Nanobody design against a nuclear transport factor 2 family protein

The target is a nuclear transport factor 2 family protein from Actinomycetota.

Target sequence: MIEPTRPVPGWSAAAGRTGLAPPRAIARPDPLLDRLLIAESIARYGWAYDERRLDTMLEGFTEDALWEGSIMGVESIGPFRGRAALREFFGGIARRQTPQRRHAFTNIVVDELGPDTATAHAYILLWSSQDARTTPVTAGPYRFVFVRQDGRWLISELHAGFDAPLDWDRLGD

Starting nanobody, numbered sequentially: QVQLQESGGGLVQPGGSLRLSCAASGSIFAFFALGWYRQPPGKQREWVATIFNELFDSYADSVKGRFAISRDNAKNTVYLQMNDLKPEDTAVYYCNARYFFDSSWGQGTQVTVSS

The predicted pose of the binder on its target:
């Protein structure tokens, strides 16, 4: 079988050049609580997804939020805009998947943080467990855009990247 | 493991249409993504289209507006409607069924667009 094209750096929409700001010098009060709450919002997305708590997951997004993804920098997923579209997409996944998934977010950088908006980047390490075995599914970069609404940091955009697992063309069962 | 078999390829004139079918040996309901790839003569296999959950589809830029992917879970079949075909669409077309980064591939069907 012909190998699929490999992911191209910078592939997911605006996340491609992570554009990570230089490390910050502490020259003013740092909004440390907001950084922690943003990181928690990222984690709560993964928890709700993995526990199949769709309503809880969607409450972490704005009403008009954008979700889009790319597989290996080539194949597009979405874009999906609005909670109704997200509900249909993620609901379809939840109805179809029998393995237990674990979205582990690491390497989190909050690299644009204003009073009512923020940008954060993270790695996704996605694991799947079934039949007493846990195996990796994929890894990749995620970029989040947040807005503050009603005292909470809600996801207004999520740009999900999947480097694709090493080619696990099923070699057999 | 699902076996996939493509059909519907053939010779067609530029501007013509073809519908490719991909029959599966079992239920396709569990597959998160079903798609089509193609391999033009002398080139690497390239992505064409993917359908997620019957409700969402995505297309390579080169085929947007001309191709449409669909699935029929009751018949365990994936379709690719190809309209306004161009010589550059000449390729072996492969069906792909994917359970979130796991995949099964068909054997391919030849599409030739020529005068």
């Amino acid at each position: 079988m012909i190998e699929p094209t490999r992911p191209v750096p910078g592939w997911s929409a605006a996340a491609g050049r992570t554009g990570l700001a230089p490390p910050r010098a502490i020259a003013r009060p740092d909004p440390l609580l907001d950084r922690l709450l943003i990181a928690e919002s990222i984690a709560r997305y993964g928890w709700a997804y993995d526990e199949r708590r769709l309503d809880t997951m969607l409450e972490g997004f704005t009403e008009d939020a954008l979700w889009e993804g790319s597989i290996m920098g080539v194949e597009s997923i979405g874009p999906f805009r609005g909670r109704a579209a997200l509900r249909e997409f993620f609901g379809g996944i939840a109805r179809r998947q029998t393995p237990q998934r674990r979205h582990a977010f690491t390497n989190i950088v909050v690299d644009e943080l204003g009073p009512d908006t923020a940008t954060a980047h993270a790695y996704i390490l996605l694991w799947s467990s079934q039949d007493a075995r846990t195996t990796p599914v994929t890894a990749g970069p995620y970029r989040f855009v947040f807005v503050r609404q009603d005292g909470r940091w809600l996801i207004s955009e999520l740009h999900a990247g999947f480097d694709a697992p090493l080619d696990w063309d099923r070699l057999g069962d | 493991q699902v076996q996939l078999q493509e059909s519907g390829g053939g010779l067609v004139q530029p501007g013509g249409s073809l519908r490719l079918s991909c029959a599966a040996s079992g239920s396709i309901f569990a597959f998160f993504a079903l798609g089509w790839y193609r391999q033009p003569p002398g080139k690497q296999r390239e992505w064409v289209a993917t359908i997620f959950n019957e409700l969402f589809d995505s297309y390579a830029d080169s085929v947007k507006g001309r191709f449409a992917i669909s699935r029929d879970n009751a018949k365990n079949t994936v379709y690719l409607q190809m309209n306004d075909l161009k010589p550059e669409d000449t390729a072996v077309y492969y069906c792909n069924a994917r359970y979130f980064f796991d995949s099964s591939w068909g054997q391919g069907t030849q599409v030739t667009v020529s005068s």

All structures and mutation effects here come from computation, not from experiment.

With F31Q and T50H, the binder is predicted to grip the target far worse than the starting reference does, and no reliable pose emerges. In the reference, F31 in CDR1 only grazes target R96, while T50 in CDR2 hydrogen bonds to target E75. A bulkier histidine may not fit there, though either mutation could be responsible.

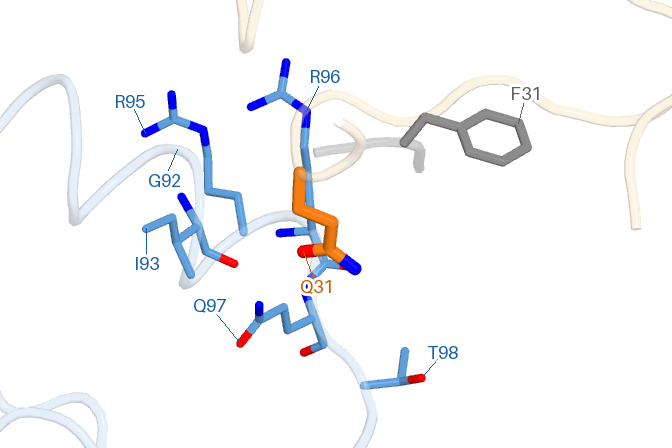
F31Q overlaid on the reference pose near target R95 and R96, with the old side chain gray, the new one orange and target residues blue. Throughout, dashed lines are the polar contacts of just the one model drawn; only those that persist from model to model count as bonds in the text.

Once F52I and F56I are in the sequence, predicted affinity is much lower, and the binder finds no dependable placement. Both CDR2 rings pack against target F89, with F52 also reaching target I77 and F56 reaching target F80 and E88. Two shorter, β-branched side chains probably cover this largely hydrophobic patch poorly.

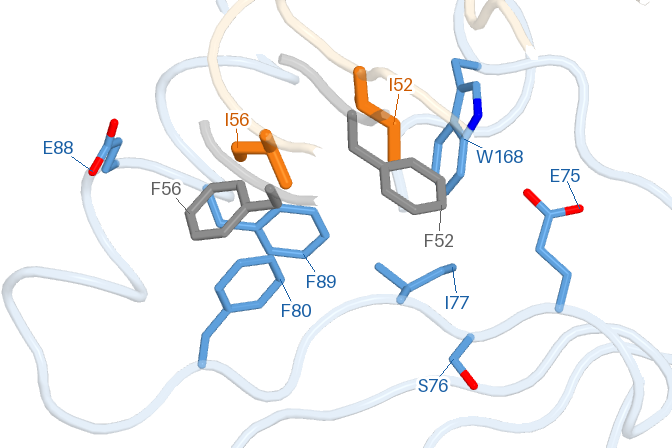
F52I and F56I beside target I77, F80, E88 and F89.

Consider F29Y and F31K in CDR1, which leave predicted binding about the same. Y29 keeps the backbone hydrogen bond to target R96 but stops packing on it, and K31 makes little contact. As the pose shifts, binder F32 gains packing on target G92, R96 and W168, perhaps offsetting losses at binder R45 and N53. The reference stays.

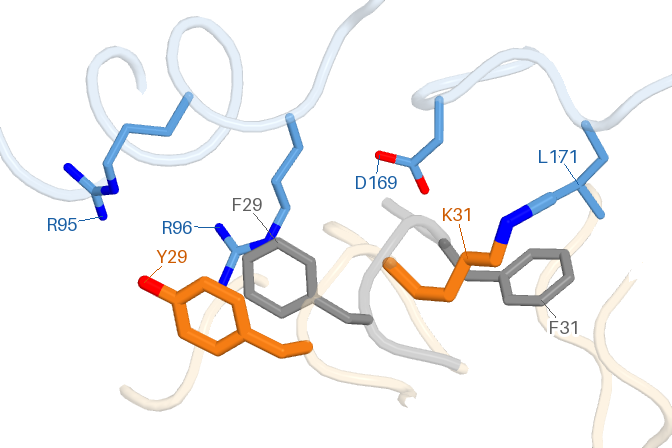
F29Y and F31K near target R95, R96 and D169.

With L55Y and R98P, the modelled grip is far worse, with no credible pose. L55 in CDR2 rests on target E88 in the reference, and R98 in CDR3 forms a salt bridge with target E75. Proline may distort the base of CDR3, although the larger tyrosine could also interfere.

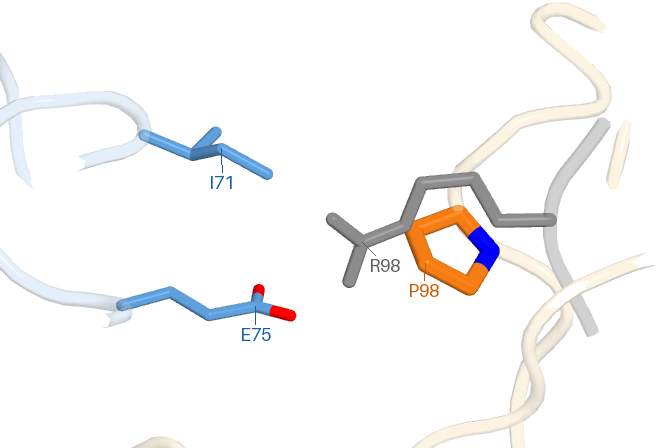
R98P overlaid on the reference pose near target I71 and E75.

Once F29D and Y99S are in place, expected affinity is much higher, and this variant becomes the reference. D29 retains the backbone bond to target R96 and puts a negative charge near that arginine. S99 gives up the tyrosine's hydrogen bond to the target T98 backbone and its packing on target P99. The pose shifts, and binder F100 now packs on target R96, Q97 and P99. The smaller serine may make room for that ring, but the two mutations' contributions cannot be separated.

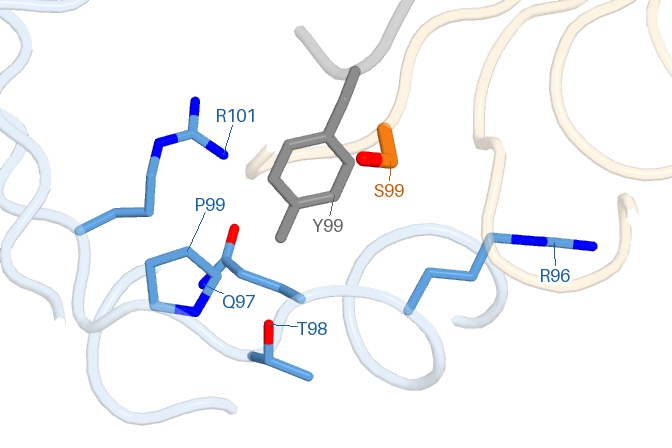
Y99S beside target R96, Q97, T98 and P99.

Consider N53G and D102G, which greatly worsen predicted binding. N53 in CDR2 hydrogen bonds to target R96 and the target F89 backbone, whereas glycine holds no lasting contact. The pose moves, and binder E54 loses its salt bridge to target R96. Position 102 in CDR3 hardly meets the target in either form, so losing the asparagine is the likelier cause.

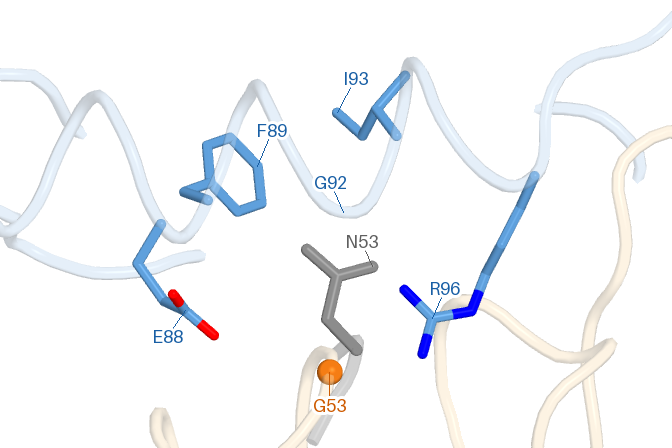
N53G beside target E88, F89, G92 and R96.

With F56L and R98K, the binder is predicted to grip better, and both mutations enter the reference. L56 keeps the ring's contacts with target F80, E88 and F89 and adds target A85, suggesting that leucine suits this patch. K98 still packs on target D167 but lacks the salt bridge to target E75. Binder T50 also loses its bond to E75, while binder D29 gains a salt bridge with target R96. Those links to E75 thus appear dispensable.

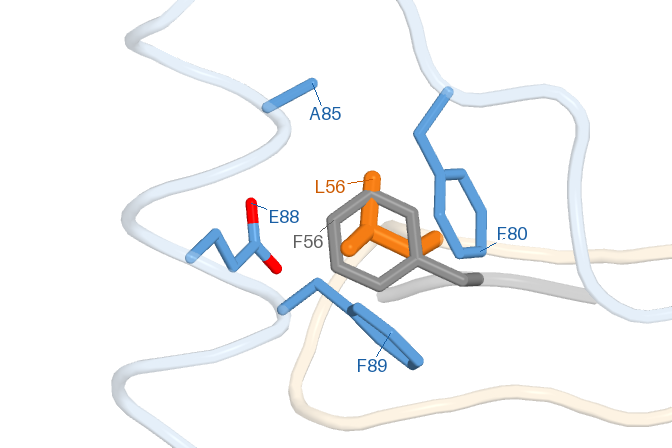
F56L among target F80, A85, E88 and F89.

Once F32R and F100M are introduced, computed affinity is far lower, and no trustworthy pose remains. In the reference, F32 in CDR1 packs on target F89 and I93, and F100 lies against target I93, R96, Q97, P99 and R101. Arginine probably brings charge onto a greasy surface, and methionine lacks the ring's broad face.

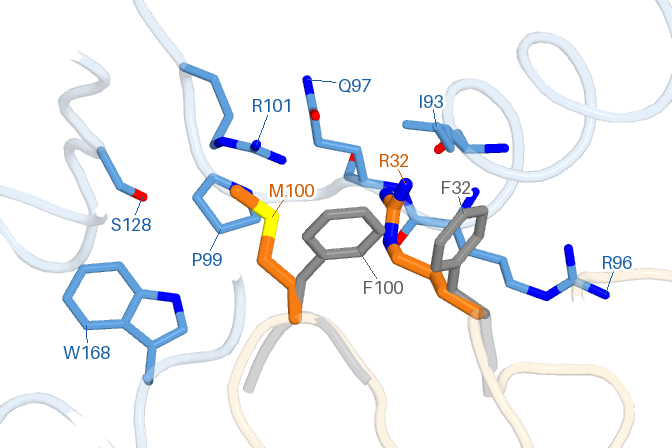
F32R and F100M overlaid on the reference pose near target I93, R96, P99 and W168.

Consider E54I and S58T in CDR2, which sharply worsen predicted binding and leave the pose uncertain. The reference has E54 in a backbone hydrogen bond with target E88, and S58 bonding to the backbone of target S76 and G78. Threonine keeps the hydroxyl, but its methyl may crowd that backbone. Isoleucine could also strain the loop.

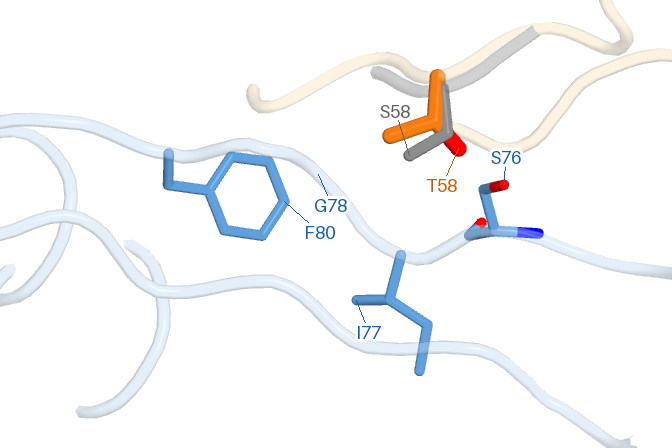
S58T overlaid on the reference pose beside target S76, I77 and G78.

With D29H and F100Y, the modelled grip is worse. H29 keeps the backbone bond to target R96 but loses the salt bridge. Y100 gains a hydrogen bond to target Q97, yet gives up packing on target I93 and P99 and a backbone bond to target W168. The new polar contact apparently does not repay these combined losses.

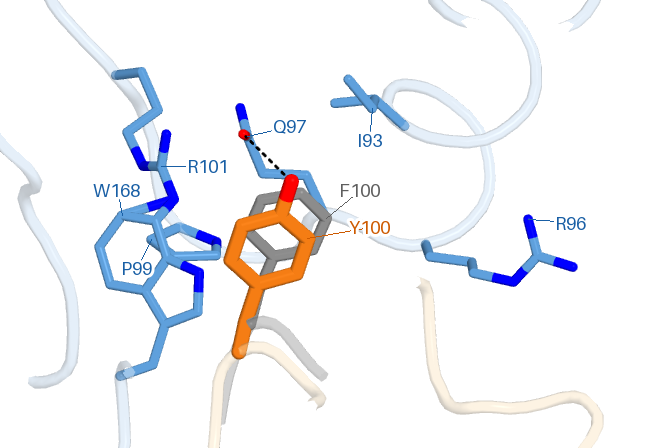
F100Y among target I93, Q97, P99 and W168.

Once F52A and L56A are in the sequence, predicted affinity is much lower, with no convincing pose. In the reference, these residues together cover target I77, F80, A85, E88 and F89. Two methyl groups probably leave much of that surface unfilled.

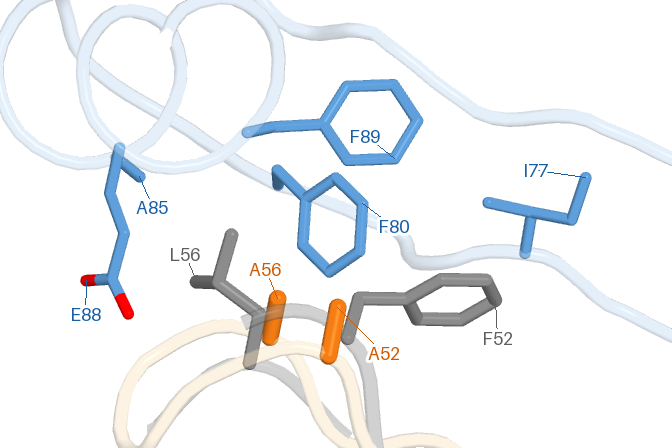
F52A and L56A overlaid on the reference pose near target I77, F80 and F89.

Consider L55H and D102G, which improve predicted binding and are carried forward. H55 makes the same backbone hydrogen bond to target E88 as the leucine, and G102, like the aspartate, only brushes target D169. The contacts do not explain the gain, though removing a negative charge near D169 may help. The result also points further toward N53G as the cause of the earlier drop with D102G.

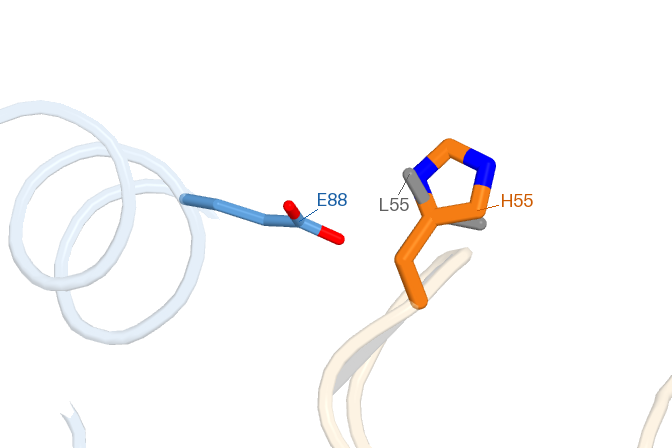
L55H beside target E88.

With F52I and F101P, the binder is expected to grip worse. I52 still packs on target F80 and F89 but no longer reaches target I77, and P101 in CDR3 loses the ring's packing on target T98. Binder S58 and S103 also lose hydrogen bonds, to target S76 and D169 respectively. Isoleucine may be too short here, and proline may reshape CDR3.

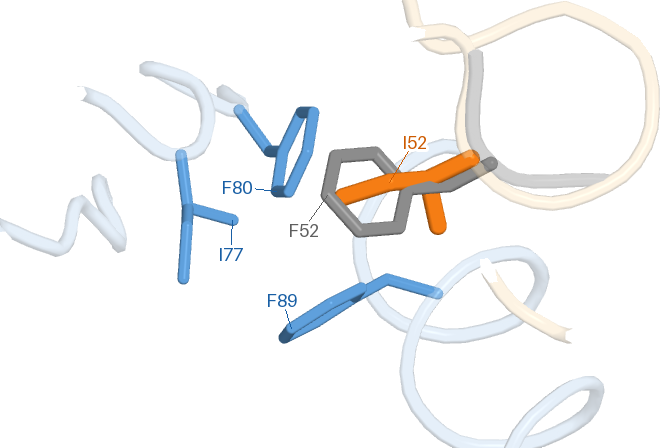
F52I beside target I77, F80 and F89.

Once N53K and S58P are present, predicted affinity is far lower, and the binder has no reliable placement. In the reference, N53 hydrogen bonds to target R96 and the target E88 backbone, and S58 to the target S76 backbone. Lysine would put positive charge near R96, and proline has no hydrogen bond donor, so either could be at fault.

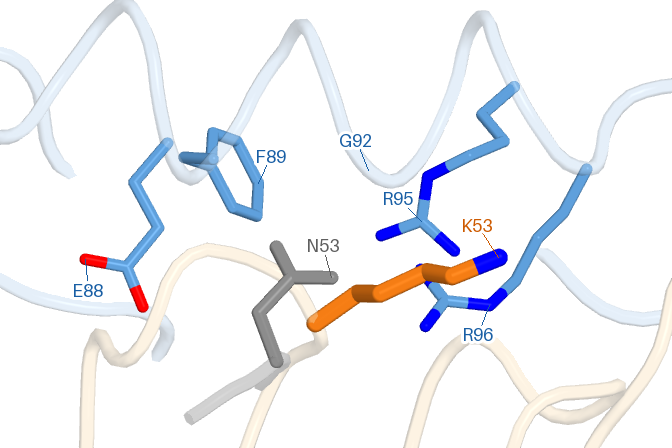
N53K overlaid on the reference pose near target E88, R95 and R96.

Consider A30S and D57Y, which leave predicted binding essentially unchanged and are not kept. Position 30 in CDR1 skims target R96, and position 57 in CDR2 skims target F80, both before and after. Their marginal contact probably explains the tolerance.

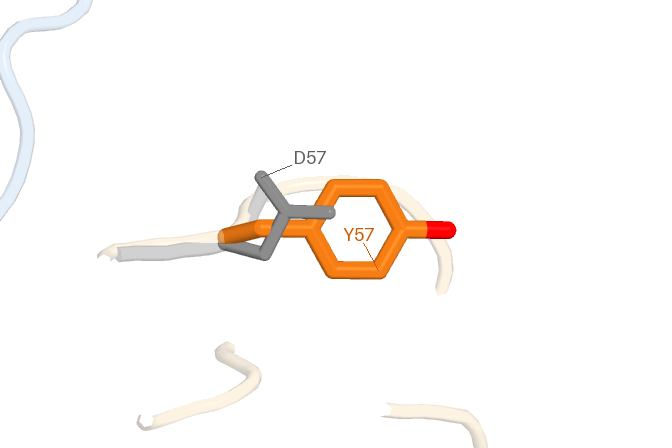
D57Y, with no target residue close enough to be drawn.

The best design carries F29D, L55H, F56L, R98K, Y99S and D102G. It is predicted to bind far better than the start, with a confidently modelled interface.

Final sequence: QVQLQESGGGLVQPGGSLRLSCAASGSIDAFFALGWYRQPPGKQREWVATIFNEHLDSYADSVKGRFAISRDNAKNTVYLQMNDLKPEDTAVYYCNAKSFFGSSWGQGTQVTVSS

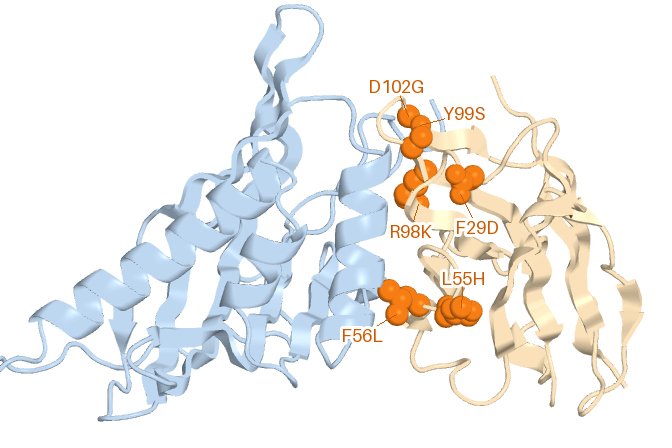
The final complex, with the target pale blue, the binder pale orange and side chains that differ from the start as orange spheres.

The predictions favor hydrophobic cover over target I77, F80, A85 and F89, supplied by binder F52 and L56. They also favor phenylalanine at binder position 100, against target I93 through P99, with a small residue at 99 beside it. Around this packing, they favor an acid at binder position 29 facing target R95 and R96, asparagine at 53 between target E88 and R96, and serine at 58 against the target S76 backbone. Binder Y37 and W47 cover target E75, where a salt bridge seems unnecessary.

Changes best avoided, according to the predictions, include shrinking binder positions 52 and 56 together, replacing N53 or S58, putting charge at 32, and placing proline at 58, 98 or 101. Because every variant pairs two mutations, these preferences for individual positions remain inferences.